# Designing a nanobody against Aste57867_19320

The target is the Aste57867_19320 protein of Aphanomyces stellatus.

Target sequence: MVSEIKAYREPSAMELKHLDQFLAKSESNSAISIIQQAIDILQDEINDESEQDIAVAFNVMEDEKKAAMFIRMKGVARNIWLRRHISLLVMNEKELYEKHKKANE

Starting nanobody: QVQLVESGGGLVQPGGSLRLSCAASGFNFGSHSMNWVRQPPGKGLEWVSAISAATGNSYYADSVEGRFTIIRDNDKKMVYLQMTSLKTEDTAVYYCARVGGGLYSIFDYSGDPEGQGTQVTVSS

Predicted starting complex, target first:
Amino acid sequence: MVSEIKAYREPSAMELKHLDQFLAKSESNSAISIIQQAIDILQDEINDESEQDIAVAFNVMEDEKKAAMFIRMKGVARNIWLRRHISLLVMNEKELYEKHKKANE
Amino acid sequence: QVQLVESGGGLVQPGGSLRLSCAASGFNFGSHSMNWVRQPPGKGLEWVSAISAATGNSYYADSVEGRFTIIRDNDKKMVYLQMTSLKTEDTAVYYCARVGGGLYSIFDYSGDPEGQGTQVTVSS
């Protein structure tokens, strides 16, 4: 059977937009997998944080870059890094609260 | 479509207690910080309390600190306001409000209330 070779044509603007949308979706799926791995480690391996702080840690892992670093870390360094990021998130909230109070005096 | 339905208001004497409820639907409830705001008679909206989606921490206006507790139940998509030691100046229509600015926004609720509110009247 002789295969049909379709003549090359330049893609339309709509076809290029659909390609861009597909590539963005592929990156999003990779980020979801990294976040899922970080959450699994938090639940399976982190024993020295309170239930409340583990819940905060889930939200730290919504940052893809932080989740990617976390899944590669091990041991005491990982635990120190995690504790620091939980603390920074809480501290940033307290700063937002103080600004809010000042604005509403 | 987003819906917030407040309930649990009523008439109470000074020093009394009430628990307000807010039933949420039509959005990803767990991803939004939630607030209580109130409108006293003849006045504009006044911020009361917030609970962070990111940390679960609670924040209060100075006028209610120590008397009110905001509570969130993600499974039931509910926000509560437990009020104790009520004062006549707590008389207002109470609204819950969602924050639209993502997980880390806590206090940037939209200007107009989305629900009907619930009336709290503190009177002898």

Every structure and binding outcome here comes from a computed prediction of the interface, not from measurement.

## 1. Phe107 to Tyr

Binder Phe107, numbered sequentially along the chain, rests against the target's Leu96, Tyr97 and His100. What happens when an edit to Tyr adds a hydroxyl to its ring?

Prediction: Computed binding goes down, and the starting design remains the current lead. The candidate cannot be placed reliably on the target, so its contacts are unknown. The hydroxyl may lack room or a hydrogen-bond partner in this largely nonpolar patch.

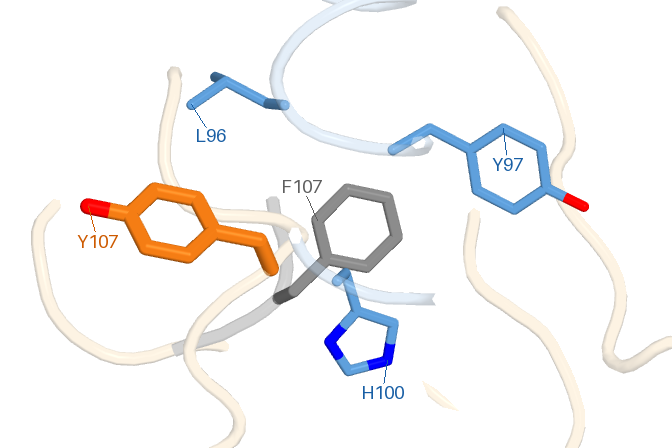
Phe107 to Tyr, with the old side chain in gray, the new one in orange and target Leu96, Tyr97 and His100 in blue. Here and below, any dashes link polar atoms that lie close in one sampled model; the text goes by what most predictions agree on, which may be fewer bonds.

## 2. Ala54 to His, Thr55 to Tyr, Phe107 to His

The backbone of binder Ala54 hydrogen-bonds to target Asn59, while Thr55 touches target Val56 and hydrogen-bonds to Glu93. What if both acquire rings, and His replaces Phe107 against target Tyr97?

Prediction: The modelled interface deteriorates sharply, leaving no dependable pose. Crowding near the target's Glu93 and a more polar ring at 107 are both plausible causes, but this candidate cannot separate them.

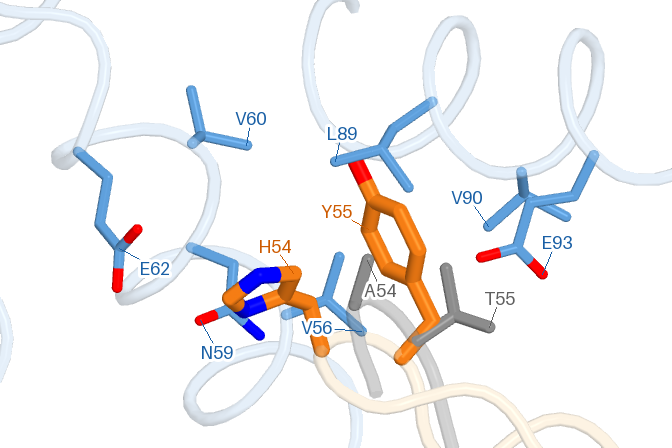
Thr55 to Tyr and Ala54 to His, overlaid on the earlier pose near target Val56, Asn59 and Glu93.

## 3. Thr55 to Arg, Leu103 to Phe, Phe107 to Gly

Binder Thr55 bonds to target Glu93, Leu103 leans on target Asn59, and Phe107 covers the patch around target Tyr97. How does the nanobody fare with Arg, Phe and Gly in their places?

Prediction: Predicted affinity falls steeply, and the binding geometry is uncertain. Gly removes the ring's packing altogether, a likely cost, though the other edits may contribute.

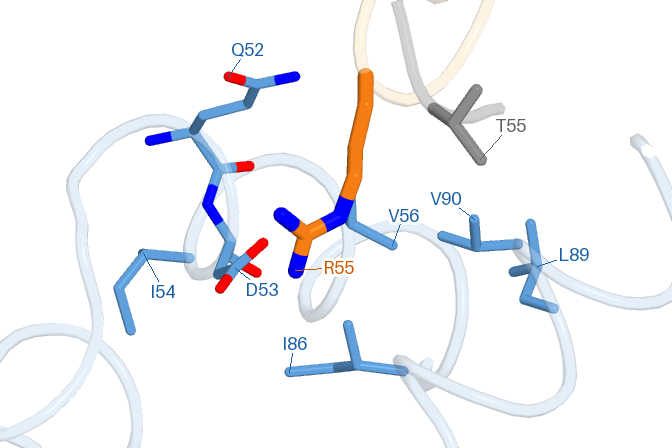
Thr55 to Arg, overlaid on the earlier pose near target Asp53, Val56 and Val90.

## 4. Phe107 to Ser

Suppose the only edit puts a small, polar Ser where binder Phe107 meets target Leu96, Tyr97 and His100. What follows?

Prediction: Predicted binding is weaker, and no trustworthy pose emerges. Since both Tyr and Ser fall short here, the patch seems to prefer a side chain that is both large and nonpolar.

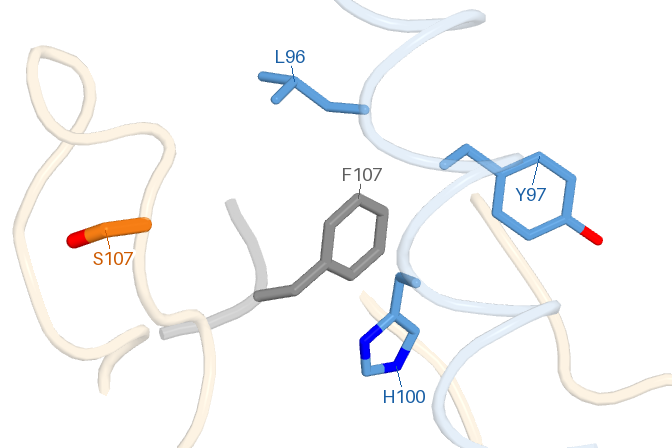
Phe107 to Ser, overlaid on the earlier pose beside target Leu96, Tyr97 and His100.

## 5. Asn28 to Thr, Gly30 to Ser, Asn57 to Arg

Binder Asn28 and Gly30 make no lasting contact, and Asn57 only grazes target Gln52, Val90 and Glu93. What do Thr, Ser and Arg do at these positions?

Prediction: Computed binding is about the same, and the edits are not kept. The nanobody shifts and Arg57 settles against target Val90, while Thr28 and Ser30 stay unengaged. A new contact does not necessarily bring a net gain.

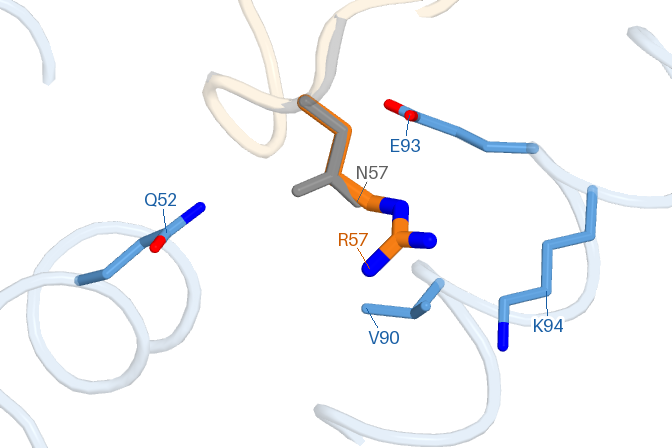
Asn57 to Arg near target Gln52, Val90, Glu93 and Lys94, with the old binder overlaid on the new pose.

## 6. Gly30 to Ser

Binder Gly30 has no regular partner on the target, but replacing a glycine can restrict a loop. Does Ser alone matter?

Prediction: Predicted affinity hardly moves, so the starting design is still the current lead. Ser30 finds no partner either, although the pose shifts and binder Thr55 loses its packing against target Val56. That contact may be dispensable.

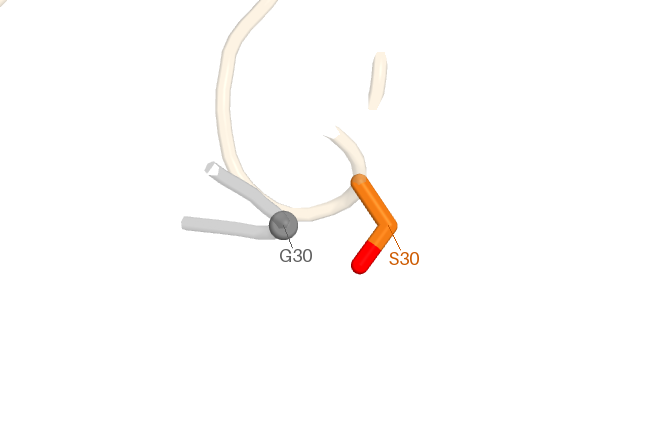
Gly30 to Ser, with no target residue near enough to draw.

## 7. Thr55 to Leu, Tyr59 to Lys, Leu103 to Thr

Binder Thr55 and Tyr59 both hydrogen-bond to target Glu93. Tyr59 also lies against target Tyr97, and Leu103 against target Asn59. What comes of Leu, Lys and Thr here?

Prediction: The combination is computed to be unfavorable, with no reliable placement. It removes hydroxyls that served Glu93, and the positive charge of Lys apparently does not compensate. No single edit can be blamed.

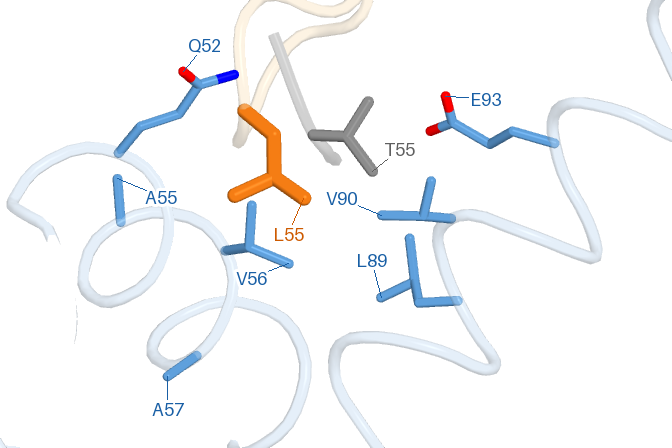
Thr55 to Leu, overlaid on the earlier pose near target Val56, Val90 and Glu93.

## 8. Gly56 to Arg, Asn57 to Arg, Leu103 to Lys

Binder Gly56 has no stable contact, Asn57 brushes target Gln52, Val90 and Glu93, and Leu103 touches target Asn59. What if all three become positively charged?

Prediction: Predicted binding is stronger, and this candidate becomes the current lead. Arg56 lies against target Gln52 and Ala55, with a backbone hydrogen bond to Gln52. Arg57 touches target Gln52 and Val90, hydrogen-bonds to Gln52 and forms a salt bridge with Asp53. Lys103 hydrogen-bonds to target Asn59 and pairs with Glu62.

As the pose shifts, binder Tyr59 gains packing against target Glu93, while binder Tyr104 loses its bond to the target's Asn59 backbone and its contact with Leu89. Long, positive side chains reaching acidic partners probably explain the gain, but the credit belongs to the set. Arg57 brought no net benefit alongside different edits in candidate 5.

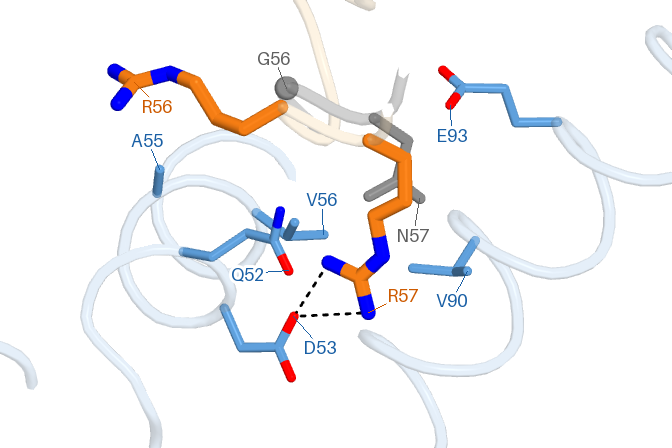
Asn57 to Arg and Gly56 to Arg near target Gln52, Asp53, Ala55 and Val90.

## 9. Ser52 to Ile, Arg57 to Lys, Tyr104 to Phe

In the current lead, Ser52 hydrogen-bonds to target Glu93, Arg57 engages target Gln52, Asp53 and Val90, and Tyr104 skims target Asn59, Glu62 and Leu96. How do Ile, Lys and Phe compare?

Prediction: Computed binding goes down a long way, and the pose is unresolved. Ile cannot replace the serine's side-chain hydrogen bond, which makes it a suspect, though the two more conservative edits are not cleared.

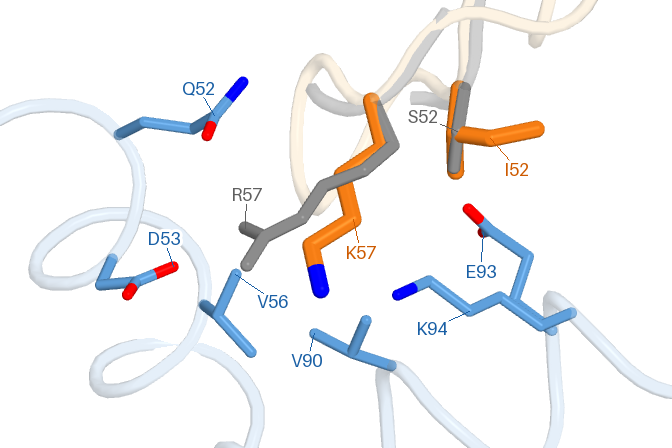
Arg57 to Lys and Ser52 to Ile, overlaid on the earlier pose near target Gln52, Asp53 and Glu93.

## 10. Gly30 to Ser

Binder Gly30 still lacks a consistent contact. Does Ser behave differently now that Arg56, Arg57 and Lys103 are present?

Prediction: Predicted binding is essentially unchanged, and Gly stays. Ser30 again makes no lasting contact, which suggests that this position contributes little in either setting.

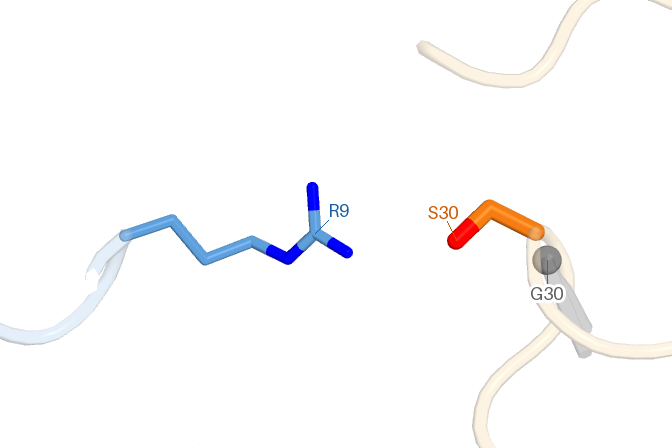
Gly30 to Ser, shown with target Arg9.

## 11. Ile106 to Lys

Binder Ile106 now sits against target Glu93 and Leu96. What does a positive Lys do beside that glutamate?

Prediction: Predicted affinity falls sharply, and no credible pose is found. A nearby acid does not guarantee a salt bridge. Lys may be too long for the space, or costly to strip of water.

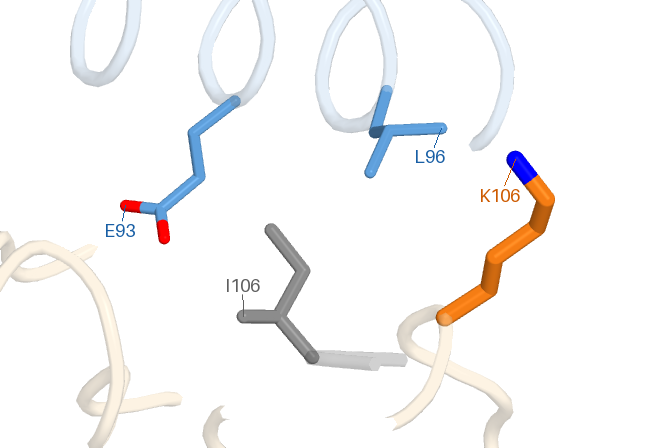
Ile106 to Lys, overlaid on the earlier pose beside target Glu93 and Leu96.

## 12. Ile106 to Tyr

Tyr offers both a ring and a hydroxyl. How does it serve where binder Ile106 meets target Glu93 and Leu96?

Prediction: This edit is computed to be strongly unfavorable, and its contacts cannot be assigned. Lys and Tyr differ chemically but both reach farther than Ile, so limited room is a reasonable inference.

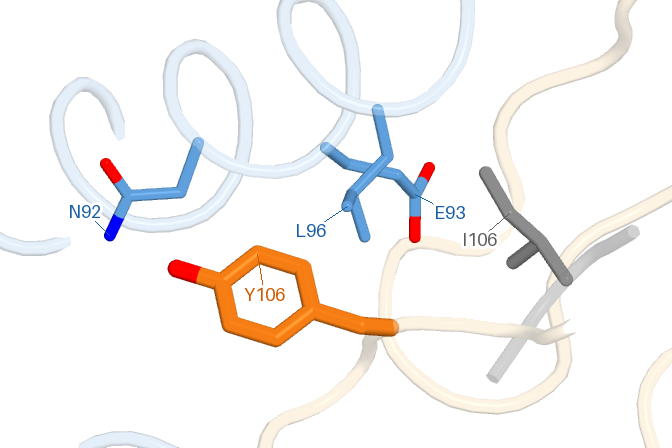
Ile106 to Tyr, overlaid on the earlier pose beside target Asn92, Glu93 and Leu96.

## 13. Ile106 to Val

Val is branched like Ile but one carbon smaller. What happens when it takes over binder Ile106's place against target Glu93 and Leu96?

Prediction: The modelled interface improves, and Val106 joins the current lead. It keeps the contact with Glu93 and gives up the one with Leu96, so contacts alone do not explain the gain. A tight space that suits a compact side chain would fit all three replacements.

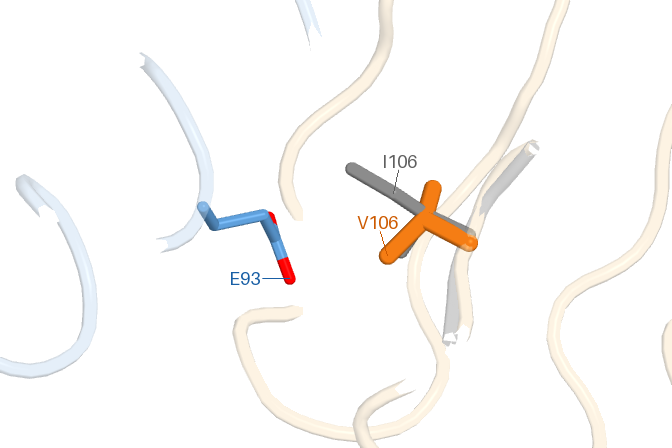
Ile106 to Val beside target Glu93, with the old binder overlaid on the new pose.

## 14. Thr55 to Arg, Tyr59 to Thr, Phe107 to Ala

Binder Thr55 now touches target Val90 and, like Tyr59, bonds to target Glu93. The rings of Tyr59 and Phe107 both meet target Tyr97. What if position 55 grows to Arg while the rings shrink to Thr and Ala?

Prediction: Predicted binding is much weaker, with no settled pose. Aromatic packing and the bonds to Glu93 probably suffer together.

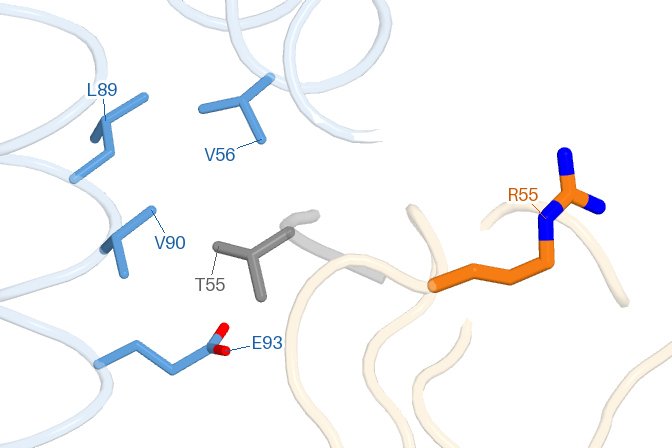
Thr55 to Arg, overlaid on the earlier pose near target Val56, Leu89, Val90 and Glu93.

## 15. Ser52 to Tyr, Thr55 to Met, Lys103 to Ile

Binder Ser52 and Thr55 hydrogen-bond to target Glu93, and Lys103 links target Asn59 and Glu62. How does this surface respond to the more hydrophobic Tyr, Met and Ile?

Prediction: There is a large fall in predicted affinity, and the nanobody's placement is unclear. Bulk may displace the small hydroxyl side chains around Glu93, and Ile cannot form the salt bridge. Their separate costs are unknown.

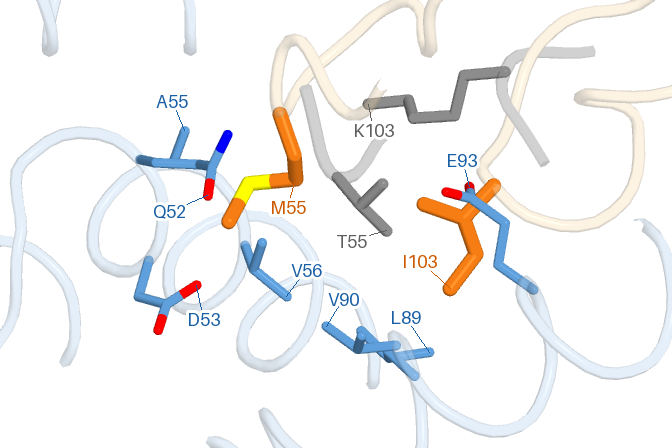
Thr55 to Met and Lys103 to Ile, overlaid on the earlier pose with target Val56, Val90 and Glu93.

## 16. Thr55 to Tyr, Arg56 to Leu, Tyr59 to His

Binder Thr55 and Tyr59 share target Glu93, while Arg56 lies along target Gln52 and Ala55. Tyr and His can also donate hydrogen bonds, and Leu can pack. What is the net effect?

Prediction: The modelled interface deteriorates badly, and no clear pose remains. Bonding to Glu93 may depend on exact reach, although the loss of Arg56 could matter too.

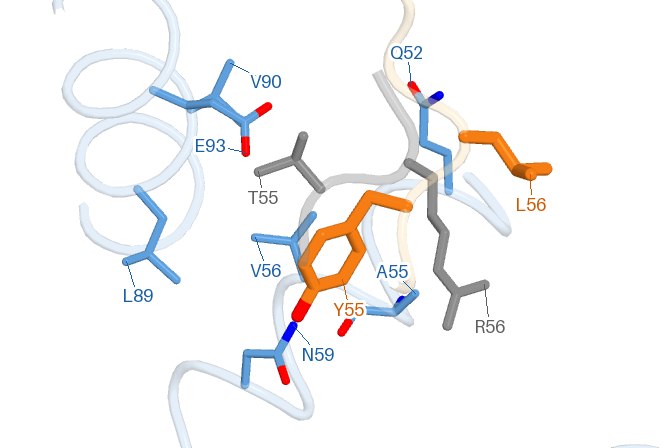
Thr55 to Tyr and Arg56 to Leu, overlaid on the earlier pose near target Gln52, Ala55 and Glu93.

## 17. Asn28 to His, Tyr59 to Asp, Phe107 to Thr

Binder Asn28 has no steady partner, Tyr59 contacts target Glu93 and Tyr97, and Phe107 covers target Leu96, Tyr97 and His100. Where do His, Asp and Thr take the design?

Prediction: Computed binding goes far down, without a dependable structure to inspect. Asp59 would plausibly repel target Glu93, and both rings are gone. The edit at 28 seems the least likely cause.

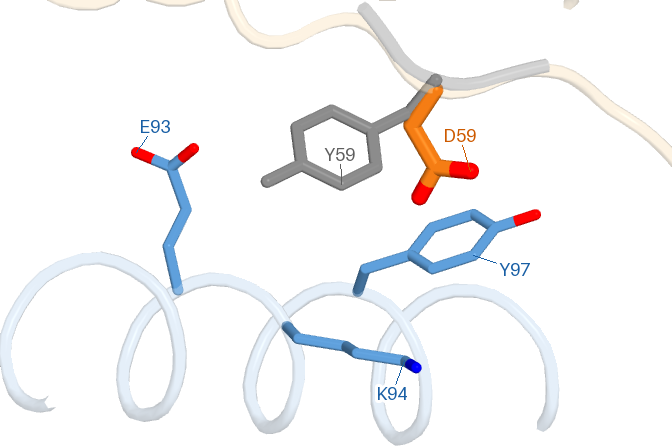
Tyr59 to Asp, overlaid on the earlier pose beside target Glu93, Lys94 and Tyr97.

## 18. Arg56 to Asn

Binder Arg56 makes a backbone hydrogen bond to target Gln52 and rests on Gln52 and Ala55. What changes with the shorter, neutral Asn?

Prediction: Predicted affinity falls, so Arg56 stays. The backbone bond survives, but the packing disappears. This suggests that the Arg side chain itself contributes, through its length and perhaps its charge.

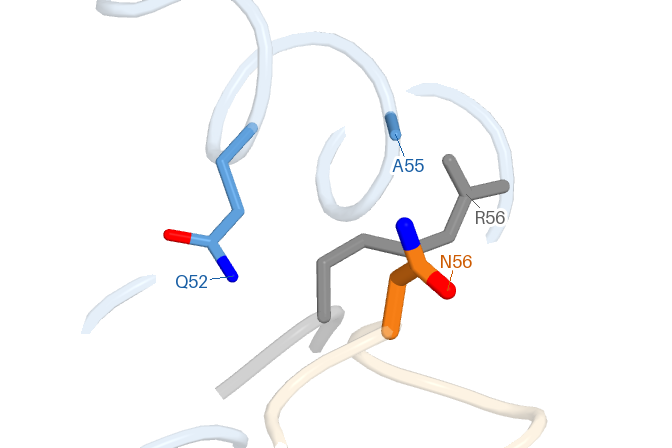
Arg56 to Asn beside target Gln52 and Ala55.

## What the predictions favor

The best design is candidate 13, which carries Gly56 to Arg, Asn57 to Arg, Leu103 to Lys and Ile106 to Val. Its predicted binding is much stronger than that of the starting design, and its interface is modelled with moderate confidence.

Final sequence: QVQLVESGGGLVQPGGSLRLSCAASGFNFGSHSMNWVRQPPGKGLEWVSAISAATRRSYYADSVEGRFTIIRDNDKKMVYLQMTSLKTEDTAVYYCARVGGGKYSVFDYSGDPEGQGTQVTVSS

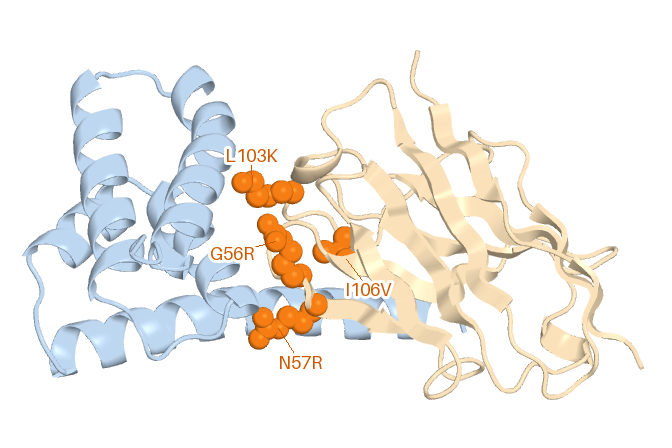
The whole final complex, with the target in pale blue, the binder in pale orange and the side chains that differ from the start as orange spheres.

On this helical surface, the predictions favor hydroxyls around target Glu93, supplied by binder Ser52, Thr55 and Tyr59, with a compact, nonpolar Val106 alongside. The hydroxyl positions were edited only in combinations, so their individual importance is inferred.

Against target Leu96, Tyr97 and His100, they favor the plain aromatic ring of binder Phe107. Binder Trp47 also lies on this patch, the Tyr60 backbone bonds to target Tyr97, and binder Asp62 pairs with target Lys101, though none of these was varied.

Long, positive side chains are favored as a group at binder positions 56, 57 and 103, where they reach target Gln52, Asp53, Asn59 and Glu62.

The predictions argue against long or bulky residues at binder position 106, smaller or more polar ones at 107, shortening Arg56 to Asn, and combinations that disturb the hydroxyls around target Glu93. The edits tried at binder positions 28 and 30 offer no computed gain.